Side-chain substitutions in an antibody Fv against a GIY-YIG domain-containing protein

Target sequence (residues cited without a prefix): MTINNQKSLNNELCKIKNKPPTWSLYIVQTRFGHWYTGITVDVARRIATHQAGKGAKNLKGKGPLMLIHQQQVGTKSDASKLEYAIKKLPRAKKEAYVAAFKEGVNTAEFVKS

Starting Fv (heavy chain H: and light chain L:, each numbered sequentially): VH: QVQLVQSGAELKKPGSSVKVSCKASGYTFTDDYINWVKQAPGQGLEWIGRINTKSGKTHYNQDFKDKATLTVDKSTNTAYMELSSLRSEDTAVYYCARRGNQSLDDWGQGTLVTVSS VL: DIQMTQSPSTLSASVGDRVTITCKASENTGQPLSWYQQKPGKAPKLLIYGTFFLQTGVPSRFSGSGSGTDFTLTISSLQPDDFATYYCGQLHNYSFTFGQGTKVEVK

Folding the sequences together gives this model.
């Protein structure tokens, strides 16, 4: 997977162009099969931080981590709202959300409260 | 480094069929979809369909659902596209491409299929 | 399925020019857009993904913008290597759709 190099360079290019960063939502799977949902401006860098044990407390010691999903969202506010909605979904519905997103299907209905 | 290597050019007669291969390397083959794209001489890009390399499930552009059949062989990391009942308008370069998320990130070199009597 | 309409179909430009290519979707899908560059006899190459982000190895003179139905590819200062045909593309409801292409040629 070449995500680390691509995403780091993209974040730097956005800053050079005086463009506000685009926030992304991501999901990783721990070695135990648990899914963790987060947001960041640089998915590759954030995952590297988690792999090194310097990220979220509940991911410490649970590597190797597998990237299950990522999507560009937009503003931090929009990404935070989506993160909250996805975290509430049971695992089966998170899986359905990810599958729908990968096919370009509208995912709004999956995350309605 | 991701590579998609396609089979060589084909010269075919009308009414026959052709099977183009696309061998993938440099990534986990079952993680991403393989898409196929047609480009007729002097024309733009036209999406044919995609195959989920893990499940084998396909989705086709409606214009190609009776023309193209997509398959995979996971043991050789190879995707295939078969074109049936070839006609002159099927003359084109055909590309395979890897879709990891929502873009066609890596492309094969293309396979020219020429249909002439 | 959606239709993607690019403008212009052909664009004549000189080295150093600012080039702008637009892509209009027939409906707002809420999906990101990608841009591709193709030179004669070569496979297309991904330039921009996620509407804004440069693919690895793409020069910083390229940028993408837009949302909804209206998207733009910009080349801030055209270089000799940039004479090519450009395509937009979008995934929506299992189907991928390309724009018809924009040829950027020497003035």
């Amino acid at each position: 997977m070449t995500i680390n190099n691509q995403k780091s360079l993209n974040n730097e290019l956005c800053k050079i162009k005086n463009k506000p960063p685009t926030w992304s939502l991501y999901i990783v799977q721990t070695r135990f099969g648990h899914w963790y949902t987060g947001i960041t401006v640089d998915v590759a860098r954030r995952i590297a931080t988690h792999q090194a044990g310097k990220g979220a407390k509940n991911l410490k010691g649970k590597g190797p981590l597998m990237l299950i999903h990522q999507q560009q969202v937009g503003t931090k506010s929009d990404a935070s709202k989506l993160e909250y909605a996805i975290k509430k979904l049971p695992r089966a519905k998170k899986e359905a959300y990810v599958a729908a997103f990968k096919e370009g299907v509208n995912t709004a209905e999956f995350v309605k409260s | 480094q991701v590579q998609l290597v396609q089979s060589g050019a084909e010269l075919k007669k009308p009414g026959s069929s052709v099977k183009v291969s696309c061998k993938a390397s440099g990534y986990t083959f079952t993680d991403d979809y393989i898409n196929w794209v047609k480009q007729a001489p002097g024309q733009g890009l036209e999406w044919i369909g995609r195959i989920n390399t893990k499940s084998g499930k396909t989705h086709y552009n409606q214009d190609f659902k009776d023309k193209a059949t997509l398959t995979v062989d996971k043991s050789t990391n190879t995707a295939y596209m078969e074109l049936s009942s070839l006609r002159s308008e099927d003359t084109a370069v055909y590309y395979c491409a890897r879709r990891g998320n929502q873009s066609l990130d890596d492309w094969g070199q293309g396979t020219l299929v020429t249909v002439s009597s | 399925d959606i239709q993607m309409t690019q403008s212009p179909s052909t664009l004549s430009a000189s080295v150093g020019d600012r080039v702008t290519i637009t892509c209009k979707a027939s409906e707002n899908t809420g999906q990101p857009l990608s841009w591709y560059q193709q030179k004669p006899g070569k496979a297309p190459k991904l330039l921009i993904y996620g509407t804004f982000f440069l693919q690895t190895g793409v020069p910083s003179r390229f940028s993408g913008s837009g949302s909804g139905t209206d998207f733009t590819l910009t080349i801030s200062s055209l270089q000799p290597d940039d004479f090519a045909t450009y395509y937009c593309g979008q995934l929506h409801n299992y189907s991928f759709t390309f724009g018809q292409g924009t040829k950027v040629e020497v003035k």

All structures were computed, so every effect on binding is a prediction rather than a measurement.

1. Three CDR-L3 substitutions entered the starting template: arginine in place of L:Leu91, which lay against Glu103 and Gly104; leucine in place of L:His92, which grazed both; and asparagine in place of L:Tyr94, which contacted Glu103 and Val105 and shared a backbone hydrogen bond with Glu103. The predicted hold on the target became far looser. No reliable pose emerged, perhaps because two large nonpolar surfaces had been replaced.

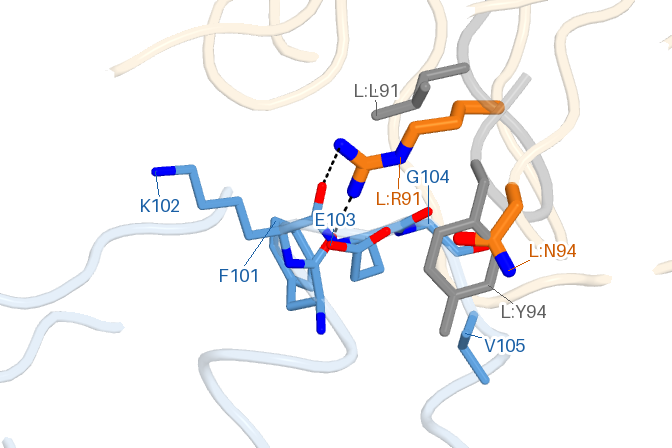
Arginine in place of L:Leu91 and asparagine in place of L:Tyr94 near Phe101 through Val105, with old side chains gray, new ones orange and target residues blue. The close-ups each come from a single predicted structure, whose polar contacts are dashed; the discussion ignores those that don't recur across predictions.

2. Aspartate went in place of both H:Ser55, which had no steady contact, and H:Gly100, which brushed Lys102. Lysine went in place of L:Phe53, which rested on Asn10, Thr22 and Gln72. The variant was predicted to bind about as well as the template. The pose shifted, neither aspartate engaged the target, and the lysine retained Thr22 and Gln72. A new hydrogen bond from L:Gln31 to the Phe101 backbone may have offset the losses.

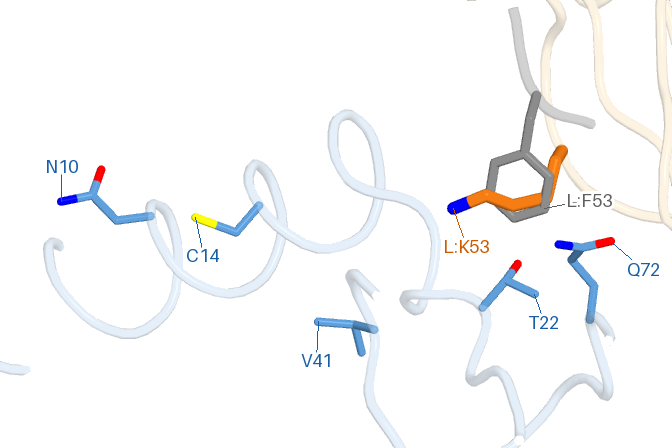
Lysine in place of L:Phe53, with Asn10, Thr22 and Gln72.

3. Phenylalanine went in place of H:Tyr33, which lay against Lys102 and Glu103 and hydrogen-bonded to the latter. Asparagine went in place of the noncontacting L:Gly30, and lysine again in place of L:Phe53. This set was a predicted winner and became the template. In a shifted pose, H:Phe33 kept both neighbors without the hydrogen bond, L:Lys53 retained only Gln72, and L:Asn30 stayed clear. These contacts did not explain the gain, but suggested that the hydroxyl was dispensable.

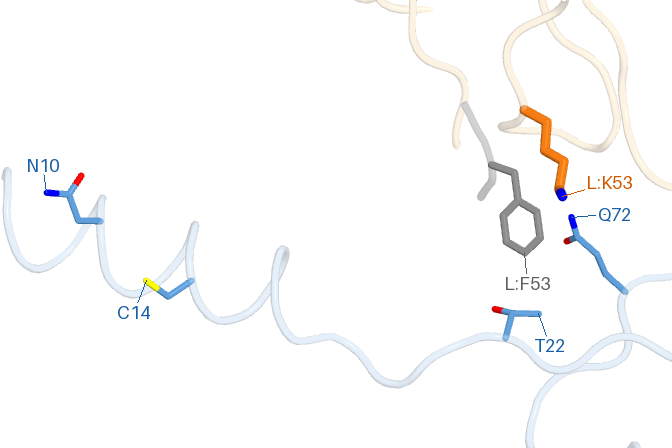
Lysine in place of L:Phe53, with Asn10, Cys14, Thr22 and Gln72.

4. Methionine in place of L:Phe52, which leaned on Gln72, accompanied aspartate in place of L:Tyr94, the neighbor of Glu103 and Val105. The modeled grip was far looser than the template's, and the Fv could not be placed reliably. Aspartate probably suited this site poorly, offering little nonpolar surface and a negative charge near Glu103.

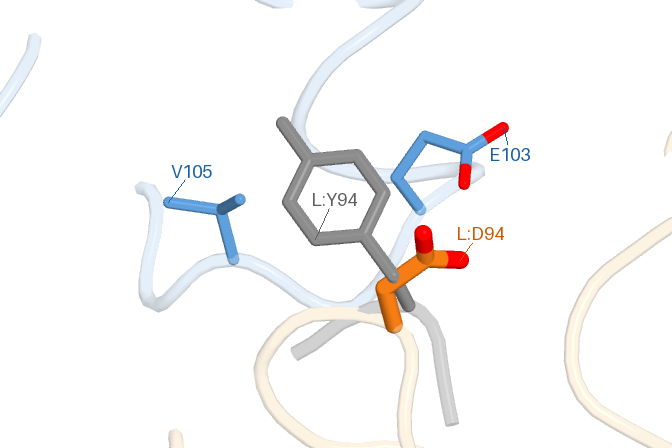
Aspartate in place of L:Tyr94, with Glu103 and Val105.

5. Tryptophan went in place of H:Asp31, which skimmed Lys102, and tyrosine in place of L:Gln31, which contacted Gly104 and hydrogen-bonded to its backbone. The pair was predicted to make the Fv bind worse. The pose moved: the tryptophan reached Gln29, Met66 and Ile68 and bonded through its backbone to Lys102, while the tyrosine kept Gly104 and bonded to the Val105 backbone. H:Asp32 also gained a salt bridge with Lys102. This richer set of contacts left the decline unexplained.

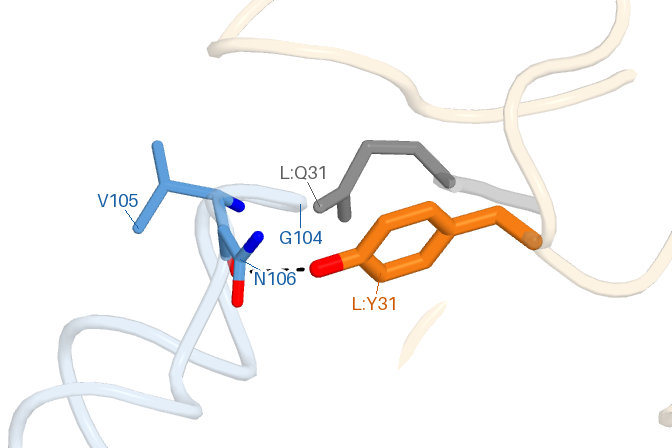
Tyrosine in place of L:Gln31, with Gly104, Val105 and Asn106.

6. Valine went in place of H:Phe33, which covered Lys102 and Glu103, and isoleucine in place of L:Phe52, beside Gln72. The combination was a loser for predicted binding. After a shift in pose, valine only grazed Glu103 and isoleucine only grazed Gln72. Valine was probably too short to cover the target helix as the ring had, although either substitution could have contributed.

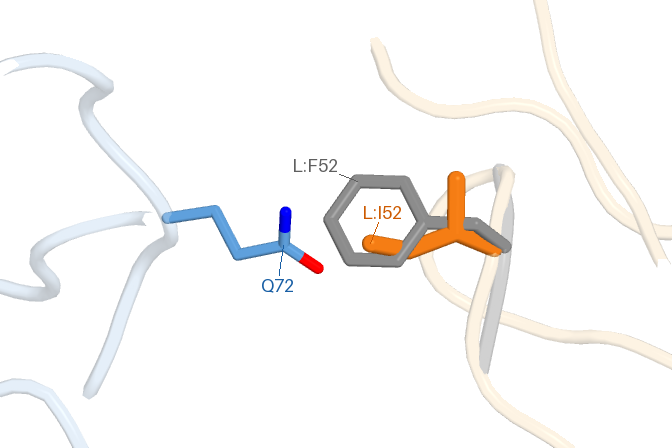
Isoleucine in place of L:Phe52 beside Gln72, with the old binder laid onto the new pose.

7. Phenylalanine went in place of H:Gln102, which rested on Phe101 and hydrogen-bonded to its backbone, and arginine in place of L:Tyr94, beside Glu103 and Val105. The computed hold loosened greatly. The phenylalanine still met Phe101, but its side chain could not hydrogen-bond. The arginine preserved the Glu103 contacts yet missed Val105. Both losses plausibly mattered.

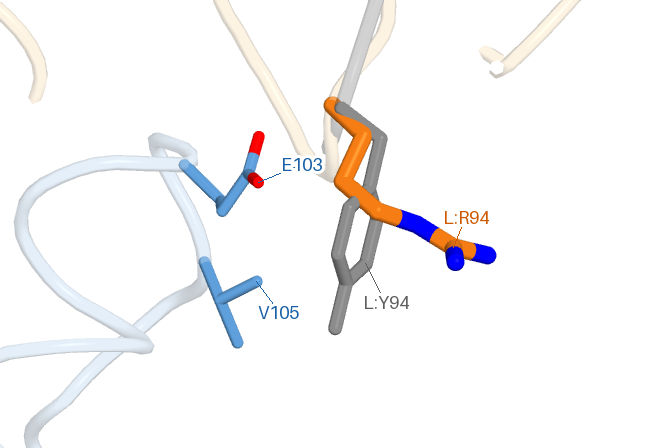
Arginine in place of L:Tyr94, with Glu103 and Val105.

8. Lysine went in place of L:Leu91, which adjoined Glu103 and Gly104, and valine in place of L:Tyr94, which spanned Glu103 and Val105. The Fv was predicted to bind far worse, and no dependable pose was found. As in step 1, a positive residue at L:91 brought no evident benefit from nearby Glu103, and valine may have been too small to stand in for a ring.

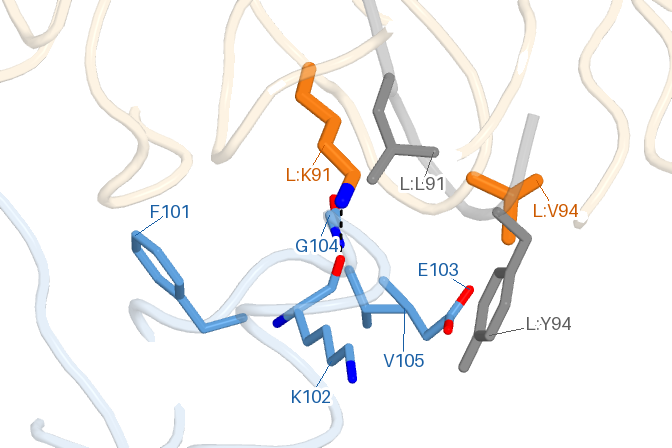
Lysine in place of L:Leu91 and valine in place of L:Tyr94, with Phe101 through Val105.

9. This step altered three neighbors of Glu103: glutamate in place of H:Phe33, which also touched Lys102; lysine in place of H:Arg50, a salt-bridge partner; and tyrosine in place of L:Leu91, which also touched Gly104. The trio was a predicted loser. In the shifted pose, lysine preserved the salt bridge, but H:Glu33 sat near Glu103 and tyrosine merely brushed Gly104. Charge repulsion and poorer packing were the likely costs.

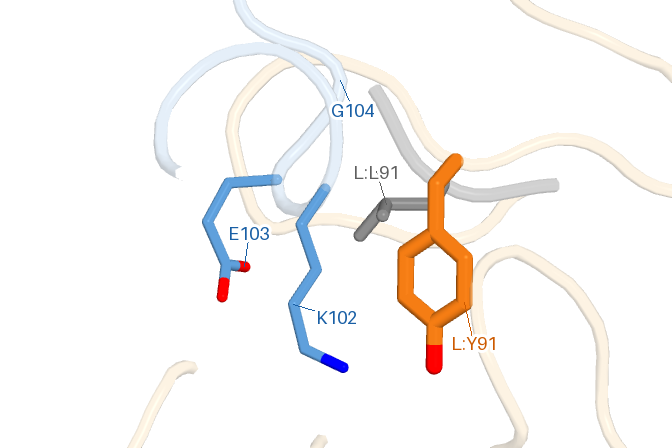
Tyrosine in place of L:Leu91, with Lys102, Glu103 and Gly104.

10. Isoleucine went in place of both L:Phe52, beside Gln72, and L:Leu91, against Glu103 and Gly104. The predicted hold tightened, and the variant became the template. With the pose adjusted, L:Ile52 lightly touched Gln6 and Gln72, while L:Ile91 kept both its neighbors. Branching nearer the backbone may have fitted better where the target helix gave way to a loop, but neither substitution was tested alone.

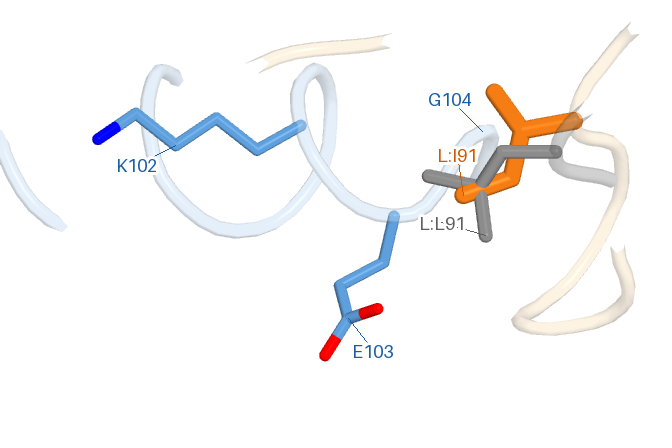
Isoleucine in place of L:Leu91, with Lys102, Glu103 and Gly104.

11. Leucine went in place of L:Lys53, which now hydrogen-bonded to Gln70, and lysine in place of L:Tyr94, beside Glu103 and Val105. The pair was expected to make the Fv bind worse. The pose shifted, the leucine only skimmed Gln70, and L:Lys94 kept the Glu103 contacts but lost Val105. The missing hydrogen bond and reduced packing could each have contributed.

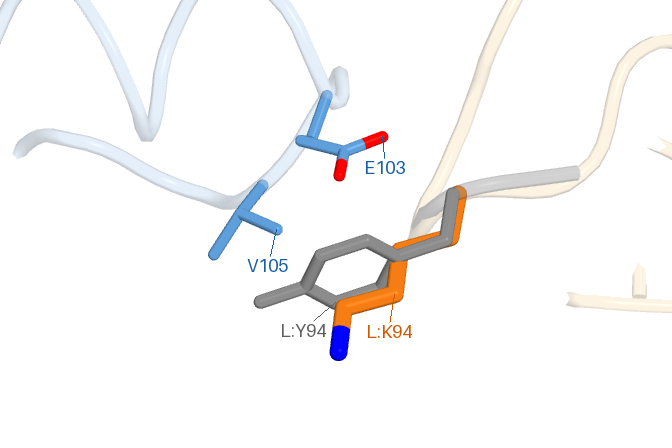
Lysine in place of L:Tyr94, with Glu103 and Val105.

12. Glutamine went in place of H:Arg50, the salt-bridge partner of Glu103. Isoleucine in place of L:Gly50 and arginine in place of L:Leu54 altered two positions without steady contacts. The set was roughly neutral for predicted binding. Glutamine still hydrogen-bonded to Glu103, isoleucine met Gln70 and Gln72 on a target strand, and L:Arg54 remained unengaged. The added packing may have compensated for the lost charge pair.

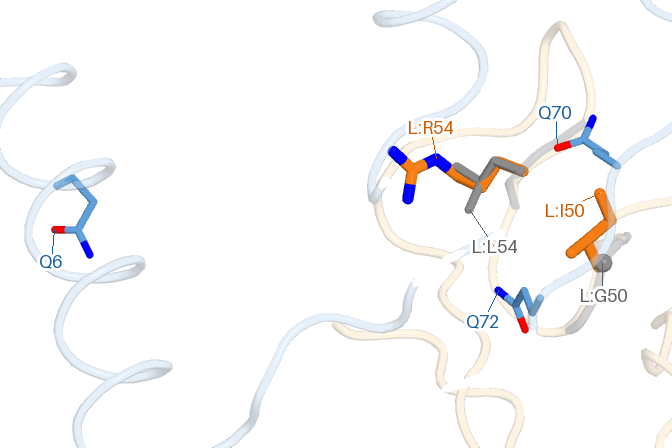
Isoleucine in place of L:Gly50 and arginine in place of L:Leu54, with Gln6, Gln70 and Gln72.

13. Glycine went in place of H:Arg50, which paired with Glu103; asparagine in place of the noncontacting L:Leu54; and lysine in place of L:Tyr94, beside Glu103 and Val105. The modeled hold became far looser. In a shifted pose, the lysine kept tyrosine's contacts and added a salt bridge to Glu103, and H:Gly100 bonded through its backbone to Lys102. However, H:Gly50 made no steady contact and H:Arg99 lost its own bridge to Glu103. One lysine apparently could not replace both arginines.

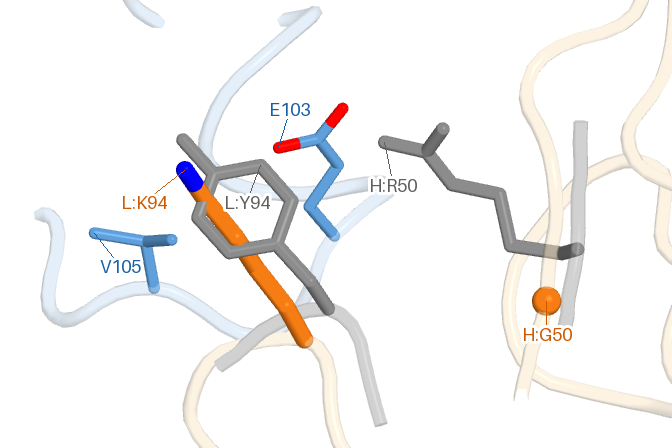
Lysine in place of L:Tyr94 and glycine in place of H:Arg50, with Glu103 and Val105.

14. Phenylalanine went in place of L:Lys53, hydrogen-bonded to Gln70, and histidine in place of L:Ile91, against Glu103 and Gly104. The Fv was predicted to bind far worse, and its placement became uncertain. Since phenylalanine had occupied L:53 in the starting design, suspicion fell on histidine, a polar ring at a site that seemed to prefer branched aliphatic side chains.

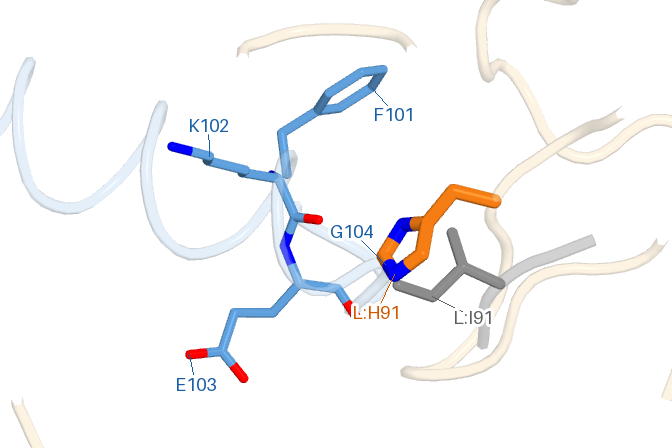
Histidine in place of L:Ile91, with Phe101 through Gly104.

15. Histidine went in place of H:Arg50, and asparagine in place of both H:Arg99 and L:Tyr94. Both arginines had formed salt bridges with Glu103, H:Arg99 had also bonded to the Lys102 backbone, and the tyrosine had adjoined Glu103 and Val105. The set was a heavy loser in the prediction, yielding no trustworthy pose. Removing both positive charges and the ring probably left Glu103 with too little support.

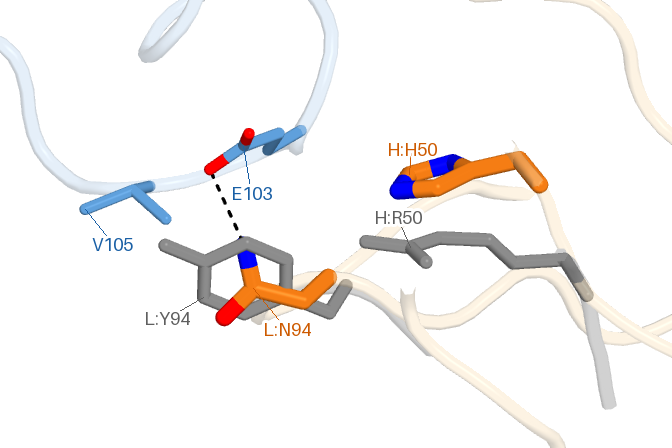
Asparagine in place of L:Tyr94 and histidine in place of H:Arg50, with Glu103 and Val105.

16. Leucine went in place of H:Phe33, now resting on Glu103; tyrosine in place of L:Asn30, which grazed Phe101; and valine in place of the noncontacting L:Leu54. The predicted grip loosened. Leucine met Lys102 instead of Glu103, the other two gained nothing, and H:Gly100 added a backbone hydrogen bond to Lys102. As in step 6, an aliphatic side chain seemed to cover Glu103 less well than a ring.

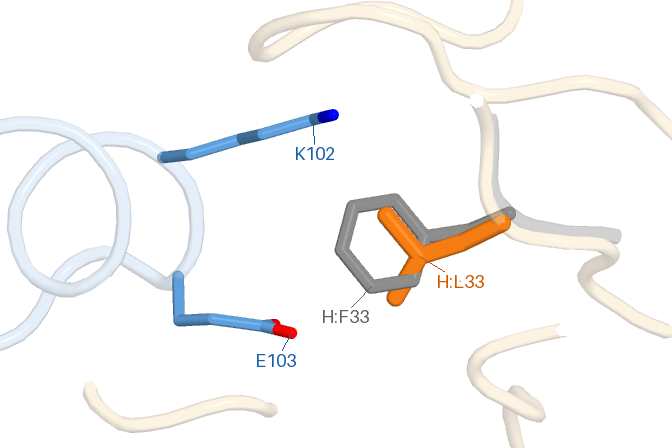
Leucine in place of H:Phe33, with Lys102 and Glu103.

17. Leucine went in place of H:Gln102, hydrogen-bonded to the Phe101 backbone; valine in place of the noncontacting L:Leu54; and asparagine in place of L:Tyr94, beside Glu103 and Val105. Together they were predicted to make the Fv bind far worse. No credible pose remained. As in step 7, losing both the glutamine amide and the tyrosine ring was the likely cause.

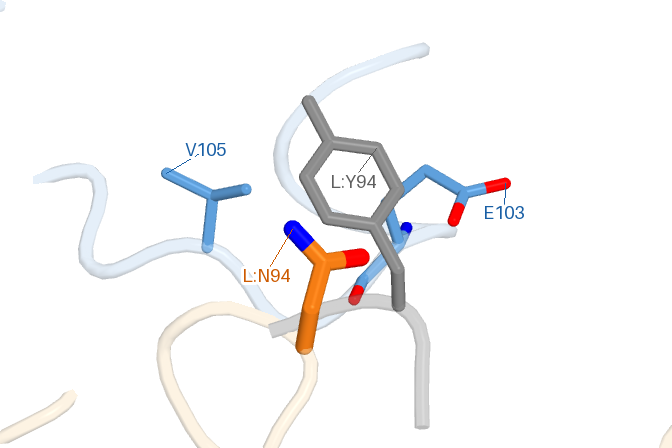
Asparagine in place of L:Tyr94, with Glu103 and Val105.

18. Aspartate again went in place of the noncontacting H:Ser55 and of H:Gly100, which brushed Lys102, this time with arginine in place of L:Gly50, also without steady contact. The set was a predicted winner and became the template. The pose shifted and the arginine lay against Gln70, while neither aspartate engaged the target. A long side chain reaching the strand plausibly helped, although indirect effects of the aspartates could not be excluded.

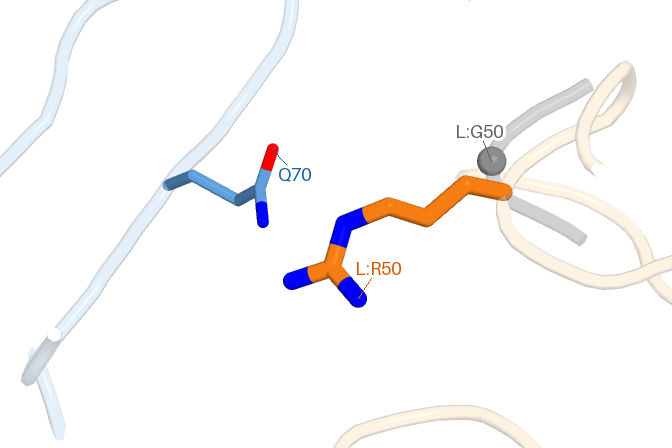
Arginine in place of L:Gly50, with Gln70.

The best design overall came from step 18 and carried the substitutions of steps 3, 10 and 18. It was predicted to bind far better than the starting Fv, with moderate confidence in the modeled interface.

Final sequence: VH: QVQLVQSGAELKKPGSSVKVSCKASGYTFTDDFINWVKQAPGQGLEWIGRINTKDGKTHYNQDFKDKATLTVDKSTNTAYMELSSLRSEDTAVYYCARRDNQSLDDWGQGTLVTVSS VL: DIQMTQSPSTLSASVGDRVTITCKASENTNQPLSWYQQKPGKAPKLLIYRTIKLQTGVPSRFSGSGSGTDFTLTISSLQPDDFATYYCGQIHNYSFTFGQGTKVEVK

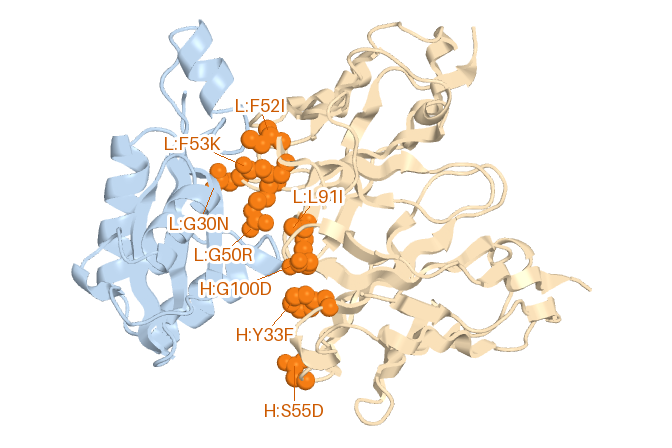
The whole final complex, with the target pale blue, the binder pale orange and side chains that differ from the start as orange spheres.

The predictions favored a binder centered on Phe101 through Val105. Glu103 was best served by salt bridges from H:Arg50 and H:Arg99, an aromatic ring at H:33, and a branched aliphatic residue at L:91, which also met Gly104. L:Tyr94 covered Glu103 and Val105, and the backbones of L:Tyr94 and L:Asn93 hydrogen-bonded to Glu103 and Gly104, respectively. Phe101 suited a glutamine at H:102 that could bond to its backbone, with L:Gln31 alongside. A larger side chain at L:50 could reach Gln70.

The predictions disfavored acidic residues beside Glu103, removal of its arginine partners without a hydrogen-bonding substitute, nonaromatic residues at H:33, charged or aromatic residues at L:91, and nonpolar ones at H:102. Above all, every variant lacking L:Tyr94 was predicted to bind less well. Because substitutions always came in groups, each of these preferences remained an inference.